Antibody mutations against a Calditrichota Hpt domain

An aspartate sat on a helix of the target, its negative charge next to a run of greasy leucines. That mixture was the surface our antibody had to read. The target was an Hpt domain-containing protein from a Calditrichota bacterium.

Target sequence: MGEVLNREELMARVDNDLELLGELIELYREDAPELLEQVRKAIEEHHGPNLKHYAHTLKGAVGNFCAQRAYELAYKLEKAGAENDFSTAAQDYQALVEELQRVEQALDGLASECAAGSSV

Starting antibody, VH and VL: VH: QVQLQQSGPELVKPGASVKISCKASGYKFRLYALNWVKQRPGQGLEWIGRIFILRDKTNYSEKFKGKATLTADKSSSTAYMHLSSLTSVDSAVYFCARQNDLNMESDYLDYWGQGTSVTVSS VL: DILLTQSPAILSVSPGERVSLSCRASQSIGGALHWYQQRTNGSPRPLIKYAKTSLSGIPSRFSGSGSGTDFTLNINSVESEDIADYFCQQTYSVPTTFGAGTKLELK

Computed backbone of the complex, before any changes:
């Protein structure tokens, strides 16, 4: 199974600060469901500008976690919105949903480590 | 209580440089981008650029490339903007402002510093 | 760059009046439009995010509407403390841009 997020790069990015990482996860989880819903709506409505905007935003969010595959799928949807080309958007959206589920599982593992580190 | 405290007013001669500081408190400095905005008297707001602290990445408005340089010191939770080769059009109030959501490439600015007045006079 | 055109440039009002401030974008920006208040010698304060969503602590007399290219900030009963400049900002694309503002002043 390929790496869902680059843990080594992520830990280097946060300078191994578990409290910082925990807050980063919390911020992501506050926003990610709405961003994904807005992407879905934009595809359903064939709304190029919104698809570009919300996919771009979601791309940045997953990029903070070094989640390369989620990043690439969000980028593909961003381009679809910019070009007003919805020919593969539904398939790419479904792939993104599946990848984000894997990202959530990886974040659960990291969140547990952050909580354990705090209680030391 | 998020606070952005900027350095004091600057009175400088044409051709000089200035470095404005923006000290952040009340939040995790590295998790939010800081933006810099210019306001000349009687004019609107003009975006200069921003620094993403976590990603160590800067974006500049094309107009301000070569004029402004954005840096940050993570250990002191302080962002800096260096303005070079100052002329009268650079006389303005300069704001630092926190971007609301680090998940967004660009978002509204939720907390603003008090502003730093820069006056360029002969 | 996306141009935001605010109108009117200056609006003179009496306390208690209902006012509407316009912001028009040069292209569709979806809902990525935000409103700020700036009092004399003050810093901008965000009022409305994403066209319609009021921020915490903002008086209920402020509301926003619109999407795409045409956006409105409403103040349903102006108070003397509302005398300020009001700016819109788009965050749809880089560079983020601001309108030139509407100055709300007391008659």
């Amino acid at each position: 199974m390929g790496e869902v997020l680059n843990r080594e790069e992520l830990m280097a990015r946060v300078d191994n600060d578990l409290e910082l990482l925990g807050e980063l996860i919390e911020l992501y989880r506050e926003d990610a469901p709405e961003l994904l819903e807005q992407v879905r709506k934009a595809i359903e409505e064939h709304h190029g500008p919104n698809l570009k905007h919300y996919a771009h935003t979601l791309k940045g969010a997953v990029g903070n976690f070094c989640a390369q595959r989620a990043y690439e799928l969000a980028y593909k949807l961003e381009k679809a919105g910019a070009e007003n080309d919805f020919s593969t958007a539904a398939q790419d959206y479904q792939a993104l949903v599946e990848e984000l589920q894997r990202v959530e599982q990886a974040l659960d593992g990291l969140a547990s480590e952050c909580a354990a580190g705090s209680s030391v | 209580q998020v606070q952005l405290q900027q350095s004091g007013p600057e009175l400088v001669k044409p051709g000089a440089s200035v470095k404005i500081s923006c000290k952040a408190s009340g939040y995790k400095f590295r998790l939010y981008a800081l933006n810099w905005v210019k306001q000349r008297p009687g004019q609107g707001l003009e975006w200069i650029g921003r620094i993403f602290i976590l990603r160590d990445k800067t974006n500049y408005s094309e107009k301000f490339k070569g004029k402004a340089t954005l840096t940050a010191d993570k250990s002191s939770s302080t962002a800096y903007m260096h303005l070079s080769s100052l002329t009268s059009v650079d006389s303005a109030v300069y704001f630092c402002a926190r971007q609301n959501d680090l998940n967004m490439e660009s978002d509204y600015l939720d907390y603003w510093g008090q502003g730093t007045s820069v006056t360029v006079s002969s | 760059d996306i141009l935001l055109t605010q109108s009117p440039a200056i609006l003179s009002v009496s306390p208690g009046e209902r006012v509407s401030l316009s912001c028009r974008a040069s292209q569709s920006i979806g809902g990525a439009l935000h409103w700020y208040q700036q009092r004399t010698n003050g810093s901008p304060r965000p009022l409305i995010k994403y066209a319609k969503t009021s921020l915490s602590g903002i008086p209920s007399r402020f509301s926003g509407s619109g999407s795409g290219t045409d956006f409105t900030l409403n103040i349903n009963s102006v108070e003397s403390e509302d005398i300020a400049d009001y700016f819109c900002q788009q965050t749809y694309s880089v560079p983020t841009t601001f309108g030139a503002g509407t100055k709300l002043e007391l008659k």

The structures were models, so every effect on binding described here is a prediction rather than a measurement. Residues are numbered sequentially along each chain, without an antibody scheme.

At the start, CDR-H1 lay over target L20, L24 and L27, with salt bridges to D15 and E19 at the edge. CDR-H2 reached target R13 and N64. CDR-H3 met that aspartate, target D31, with a hydrogen bond from VH N103 and a nearby like charge from VH D101. VL Y92 rested on target P49 and H53. Each design was compared with the best so far, the baseline.

Design 1. We began with VH L31→Y, in CDR-H1, where the leucine had nestled among target L20, E23, L24 and L27. Predicted binding was far weaker. The model could not place this antibody with confidence, so there were no new contacts to read. A long, rigid phenol was probably a poor fit for a space that had suited a compact leucine.

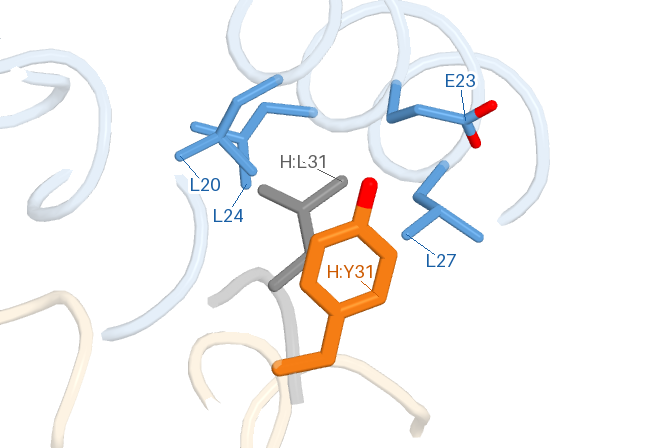
VH L31→Y beside target L20, E23, L24 and L27, with the old side chain gray, the new one orange and the target's residues blue. Each close-up shows one of several predicted models, with close polar atoms joined by dashes; only those that persist from model to model count as bonds in the text.

Design 2. Next came VL Y92→F, in CDR-L3, removing the hydroxyl from a ring that lay against target P49 and H53. Predicted binding was essentially unchanged, and the baseline kept its tyrosine. Phenylalanine touched the same residues, suggesting that the ring did most of the work here.

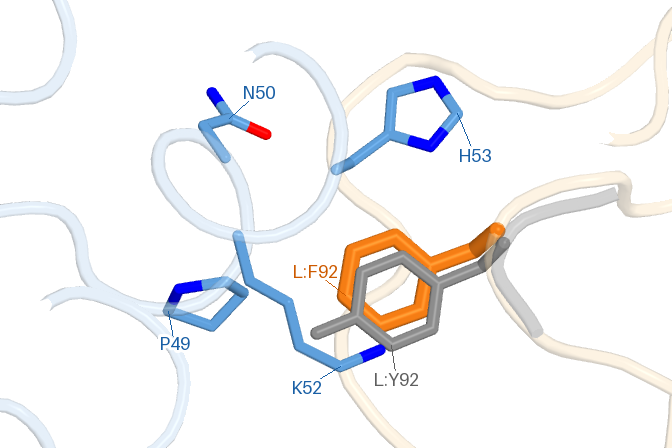
VL Y92→F with target P49, N50, K52 and H53.

Design 3. VL A32→Y enlarged a CDR-L1 alanine that had only grazed target H53. This design was expected to be a stronger binder, and it became the baseline. The tyrosine packed against target Y54 and hydrogen-bonded to it, plausibly filling space that a methyl group could not reach. Elsewhere, VH K28 gained a salt bridge to target E23, while VH L102 lost its packing on target L24 and VH M104 its packing on T57.

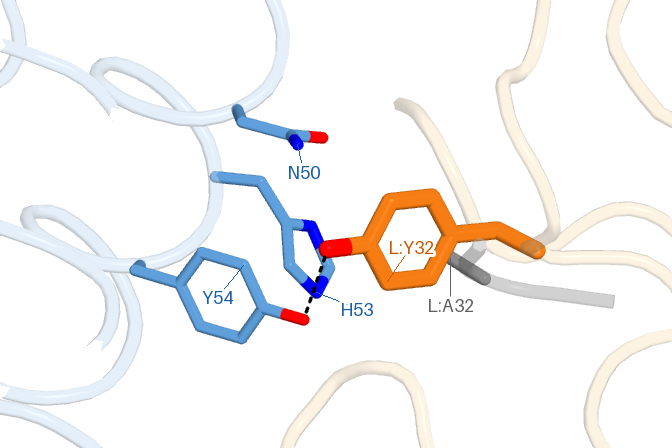
VL A32→Y with target N50, H53 and Y54.

Design 4. Here we had VH R55→N/M104→S/Y108→P. In CDR-H2, the arginine had hydrogen-bonded to target N64. In CDR-H3, the methionine had leaned on target D31 and L35, and the tyrosine had made no lasting contact. The result was much less likely to bind, by the model. VH N55 settled against target R13, but neither the serine nor the proline held the target, and the VH K28 bridge to target E23 disappeared. New contacts from VH D101 and L102 evidently did not compensate. Lost methionine packing or a loop distorted by proline could have been responsible.

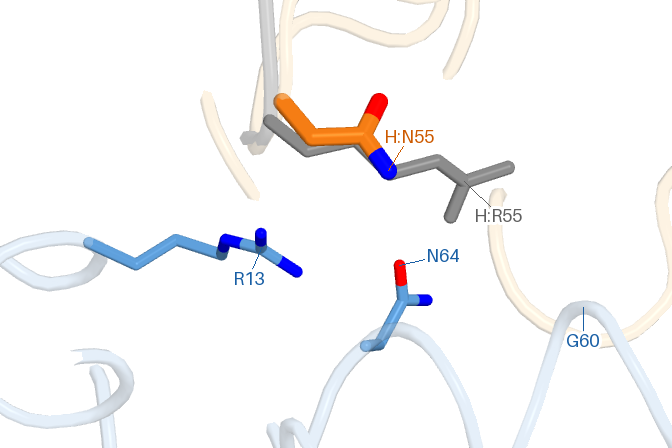
VH R55→N with target R13, G60 and N64.

Design 5. This design combined VH K28→R/R55→N with VL G30→N. The CDR-H1 lysine had bridged to target E19 and E23, the arginine had bonded to target N64, and the CDR-L1 glycine had had no stable partner. Predicted binding was stronger, and all three mutations entered the baseline. VH R28 bridged target D17 and E23 while packing on L20, VH N55 lay against target R13, and VL N30 hydrogen-bonded to target N50. Arginine's broad charged group suits a cluster of acids, and removing a positive charge near target R13 may also have helped, but no single mutation could take the credit.

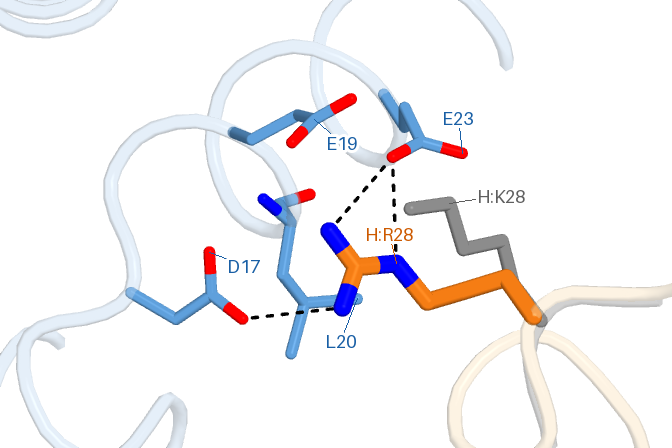
VH K28→R with target D17, E19, L20 and E23.

Design 6. VH M104→S was then tried alone, shortening the CDR-H3 side chain that rested on target L35. The model made this antibody far less likely to bind. Serine only brushed target H53 and T57, although VH E105 picked up packing on target H56. A small polar group apparently could not replace methionine's long hydrophobic reach, which may also explain much of design 4.

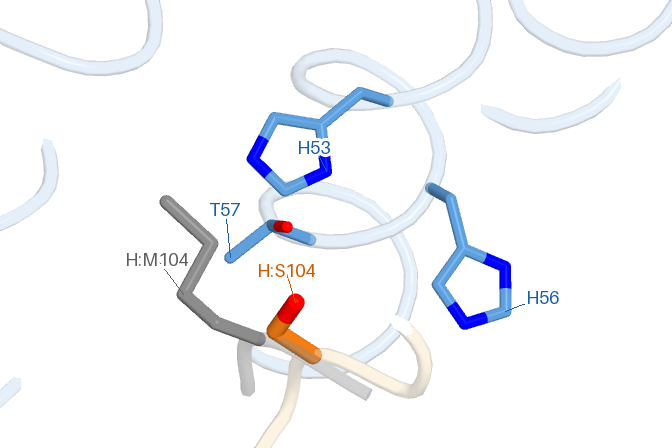
VH M104→S with target H53, H56 and T57, the old binder laid onto the new pose.

Design 7. The mutations were VH R28→Y/L102→M and VL N30→R. The arginine had paired with target D17 and E23, the CDR-H3 leucine had skimmed target L24, L27 and N64, and the asparagine had bonded to target N50. A much weaker binder was expected, and no reliable pose emerged. Tyrosine could not have kept the salt bridges, which offered one likely reason, though the other mutations may have contributed.

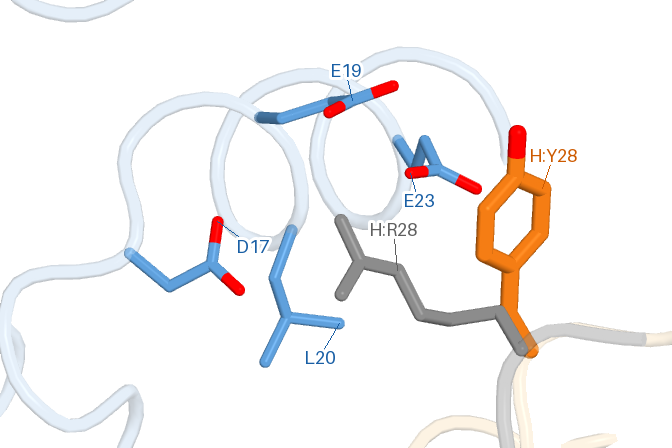
VH R28→Y with target D17, E19, L20 and E23, the variant laid onto the earlier design's pose.

Design 8. We moved to VH L54→R/D101→G/S106→P. The CDR-H2 leucine had packed against target R13, L24 and N64. In CDR-H3, the aspartate had sat near target D31 and the serine had lightly touched target H53. Predicted binding became far weaker, and the antibody's placement was uncertain. Any relief from removing the like charge may have been outweighed by putting an arginine beside target R13, or by reshaping the loop with glycine and proline.

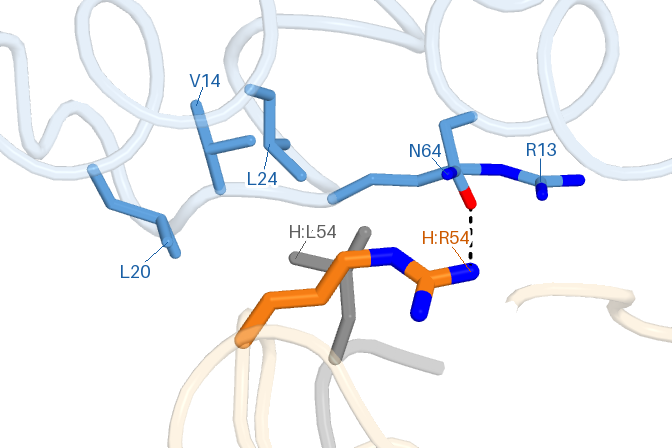
VH L54→R with target R13, V14, L20, L24 and N64.

Design 9. VH R28→H/L31→K/L54→S changed the arginine that bridged target D17 and E23, along with the leucines that flanked target L24. By the model, binding was much less likely. No trustworthy complex was found. Histidine is shorter than arginine and mostly neutral, while lysine and serine would have brought polar groups to a greasy patch. Any of these could have done the damage.

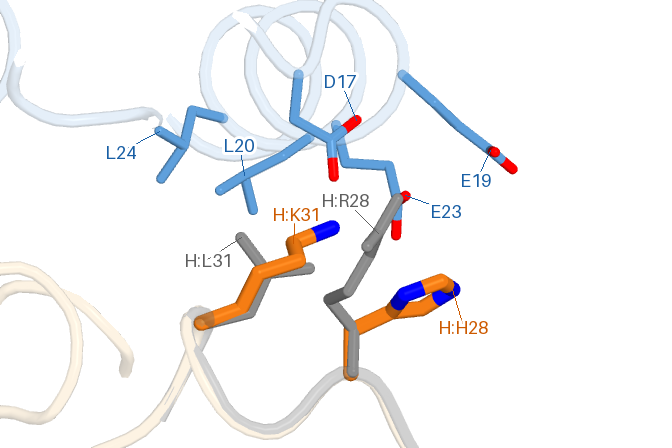
VH R28→H/L31→K with target D17, E19, L20, E23 and L24, the variant laid onto the earlier design's pose.

Design 10. VL N30→Y put a ring in place of the asparagine that hydrogen-bonded to target N50. This one was expected to be a weaker binder. The tyrosine packed on target P49 instead. CDR-H3 changed its contacts too: VH N103 let go of target D31, and VH M104 left target L35 for H53 and T57. The new packing seemed a poor trade for the hydrogen bond and those more distant contacts.

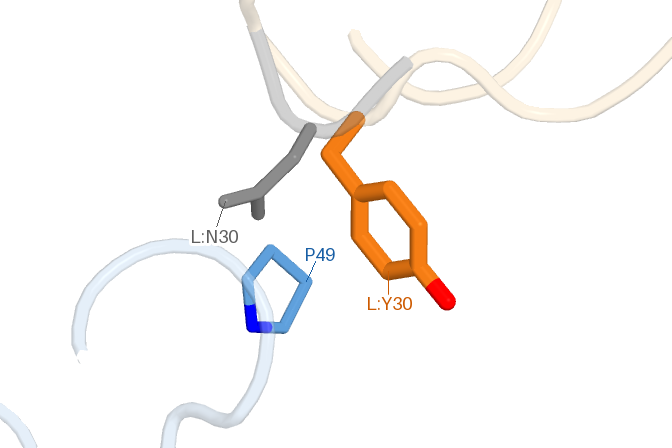
VL N30→Y with target P49, the old binder laid onto the new pose.

Design 11. Then came VH R30→T/D101→L/M104→S. The CDR-H1 arginine had bridged to target D15, bonded to the backbone of V14 and packed on L20. The aspartate had faced target D31, and the methionine had touched target L35. Predicted binding was much weaker, with no dependable pose to inspect. Since VH M104→S had been costly alone, the effects of the other two mutations remained unresolved.

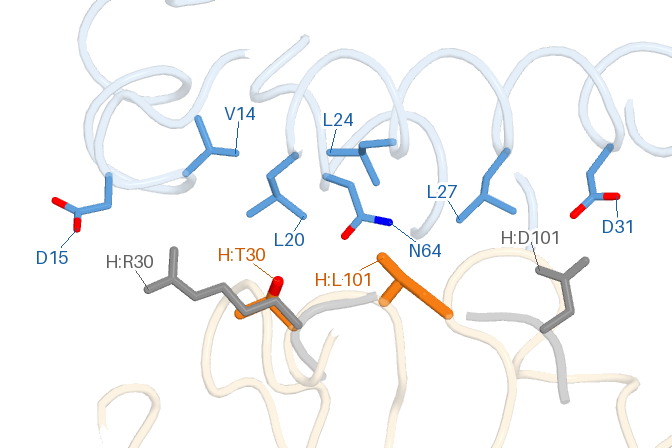
VH R30→T/D101→L with target V14, D15, L20, L24, L27, D31 and N64.

Design 12. VH N103→S trimmed the CDR-H3 asparagine that hydrogen-bonded to target D31 and N64 and packed on A61. The antibody was expected to be a far weaker binder. Its pose shifted, leaving serine in only glancing contact with target D31, T57, G60 and N64. VH L31 gained target L27, but VH M104 lost target L35. An amide can donate and accept hydrogen bonds at once, and the shorter hydroxyl probably could not span the same partners.

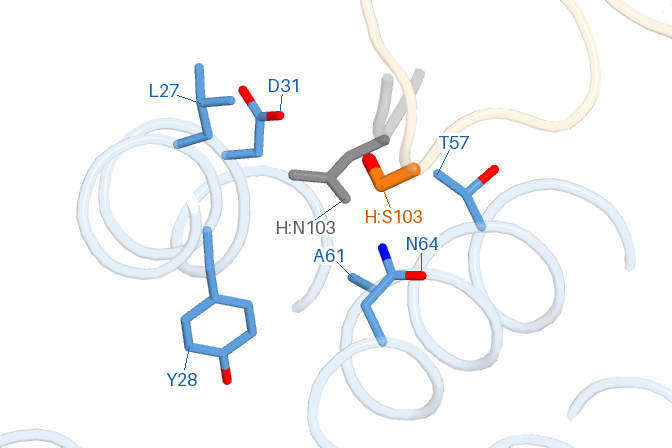
VH N103→S with target L27, Y28, D31, T57, A61 and N64.

Design 13. In VH R28→K/D101→E/S106→D, the old residues had respectively bridged target D17 and E23, sat close to D31, and grazed H53. This combination was far less likely to bind, by the model. Lysine paired with target E19 and E23, glutamate remained near target D31, and the new aspartate found no steady partner. VH M104 again lost target L35. Extra negative charge facing an acidic target may have hurt, but the contacts did not clearly explain so large a drop.

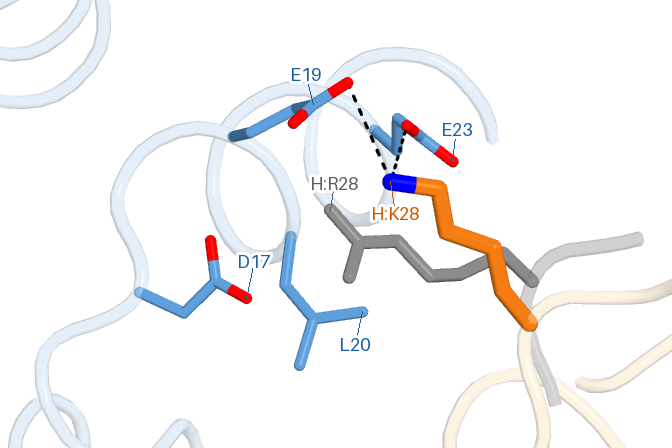
VH R28→K with target D17, E19, L20 and E23.

Design 14. VH L54→D placed an acid where leucine had packed on target R13, L24 and N64. Predicted binding was far weaker, and the model settled on no convincing pose. Pairing with target R13 might have seemed possible, but the position apparently needed nonpolar bulk against L24. That reading also fitted the arginine and serine in designs 8 and 9.

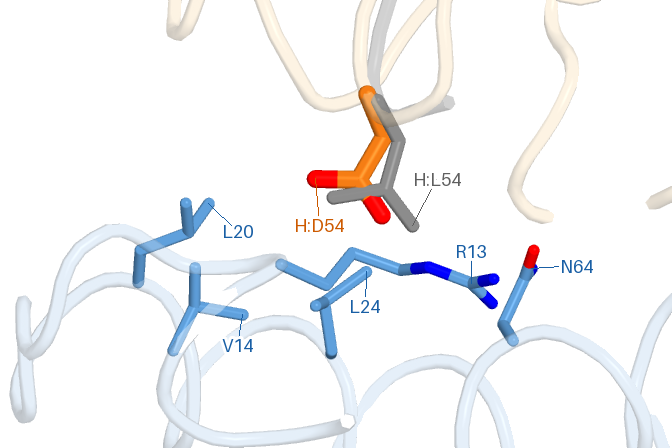
VH L54→D with target R13, V14, L20, L24 and N64, the variant laid onto the earlier design's pose.

Design 15. VL Y32→F removed the hydroxyl from a tyrosine that by now packed on target H53 and Y54 and hydrogen-bonded to Y54. A stronger binder was expected, and this became the baseline. Phenylalanine kept the packing without the hydrogen bond. The gain over alanine therefore probably came from the ring, and the hydroxyl may have cost more to strip of water than its bond repaid.

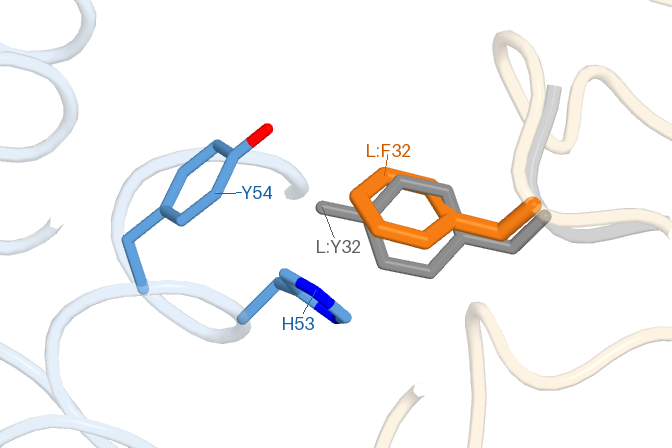
VL Y32→F with target H53 and Y54.

Design 15 was the best overall, carrying VH K28→R/R55→N and VL G30→N/A32→F. Its interface was modeled with confidence, and its predicted binding was far stronger than that of the starting antibody.

Final antibody: VH: QVQLQQSGPELVKPGASVKISCKASGYRFRLYALNWVKQRPGQGLEWIGRIFILNDKTNYSEKFKGKATLTADKSSSTAYMHLSSLTSVDSAVYFCARQNDLNMESDYLDYWGQGTSVTVSS VL: DILLTQSPAILSVSPGERVSLSCRASQSINGFLHWYQQRTNGSPRPLIKYAKTSLSGIPSRFSGSGSGTDFTLNINSVESEDIADYFCQQTYSVPTTFGAGTKLELK

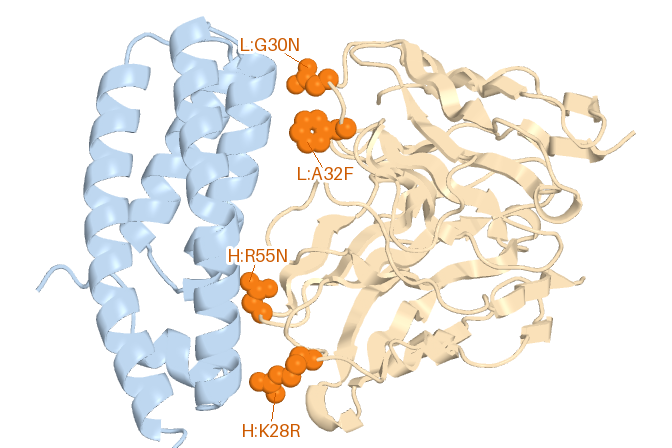
The whole final complex, with the target pale blue, the binder pale orange and the side chains that differ from the start as orange spheres.

So what did this target want? The predictions favored leucines at VH 31 and 54 over the patch around target L20 and L24. In CDR-H3, they favored an asparagine at VH 103 linking target D31 and N64, and a methionine at VH 104 reaching target L35. They favored aromatic rings on either side of target H53: phenylalanine at VL 32, and tyrosine or phenylalanine at VL 92. At the rim, they favored arginine at VH 28 for target D17 and E23, and asparagines at VH 55 and VL 30, although these arrived together.

The models argued against tyrosine at VH 31 or VL 30, charge at VH 54, and shrinking VH 103 or 104 to serine. The like charge between VH D101 and target D31 remained an open question, because it was never changed alone.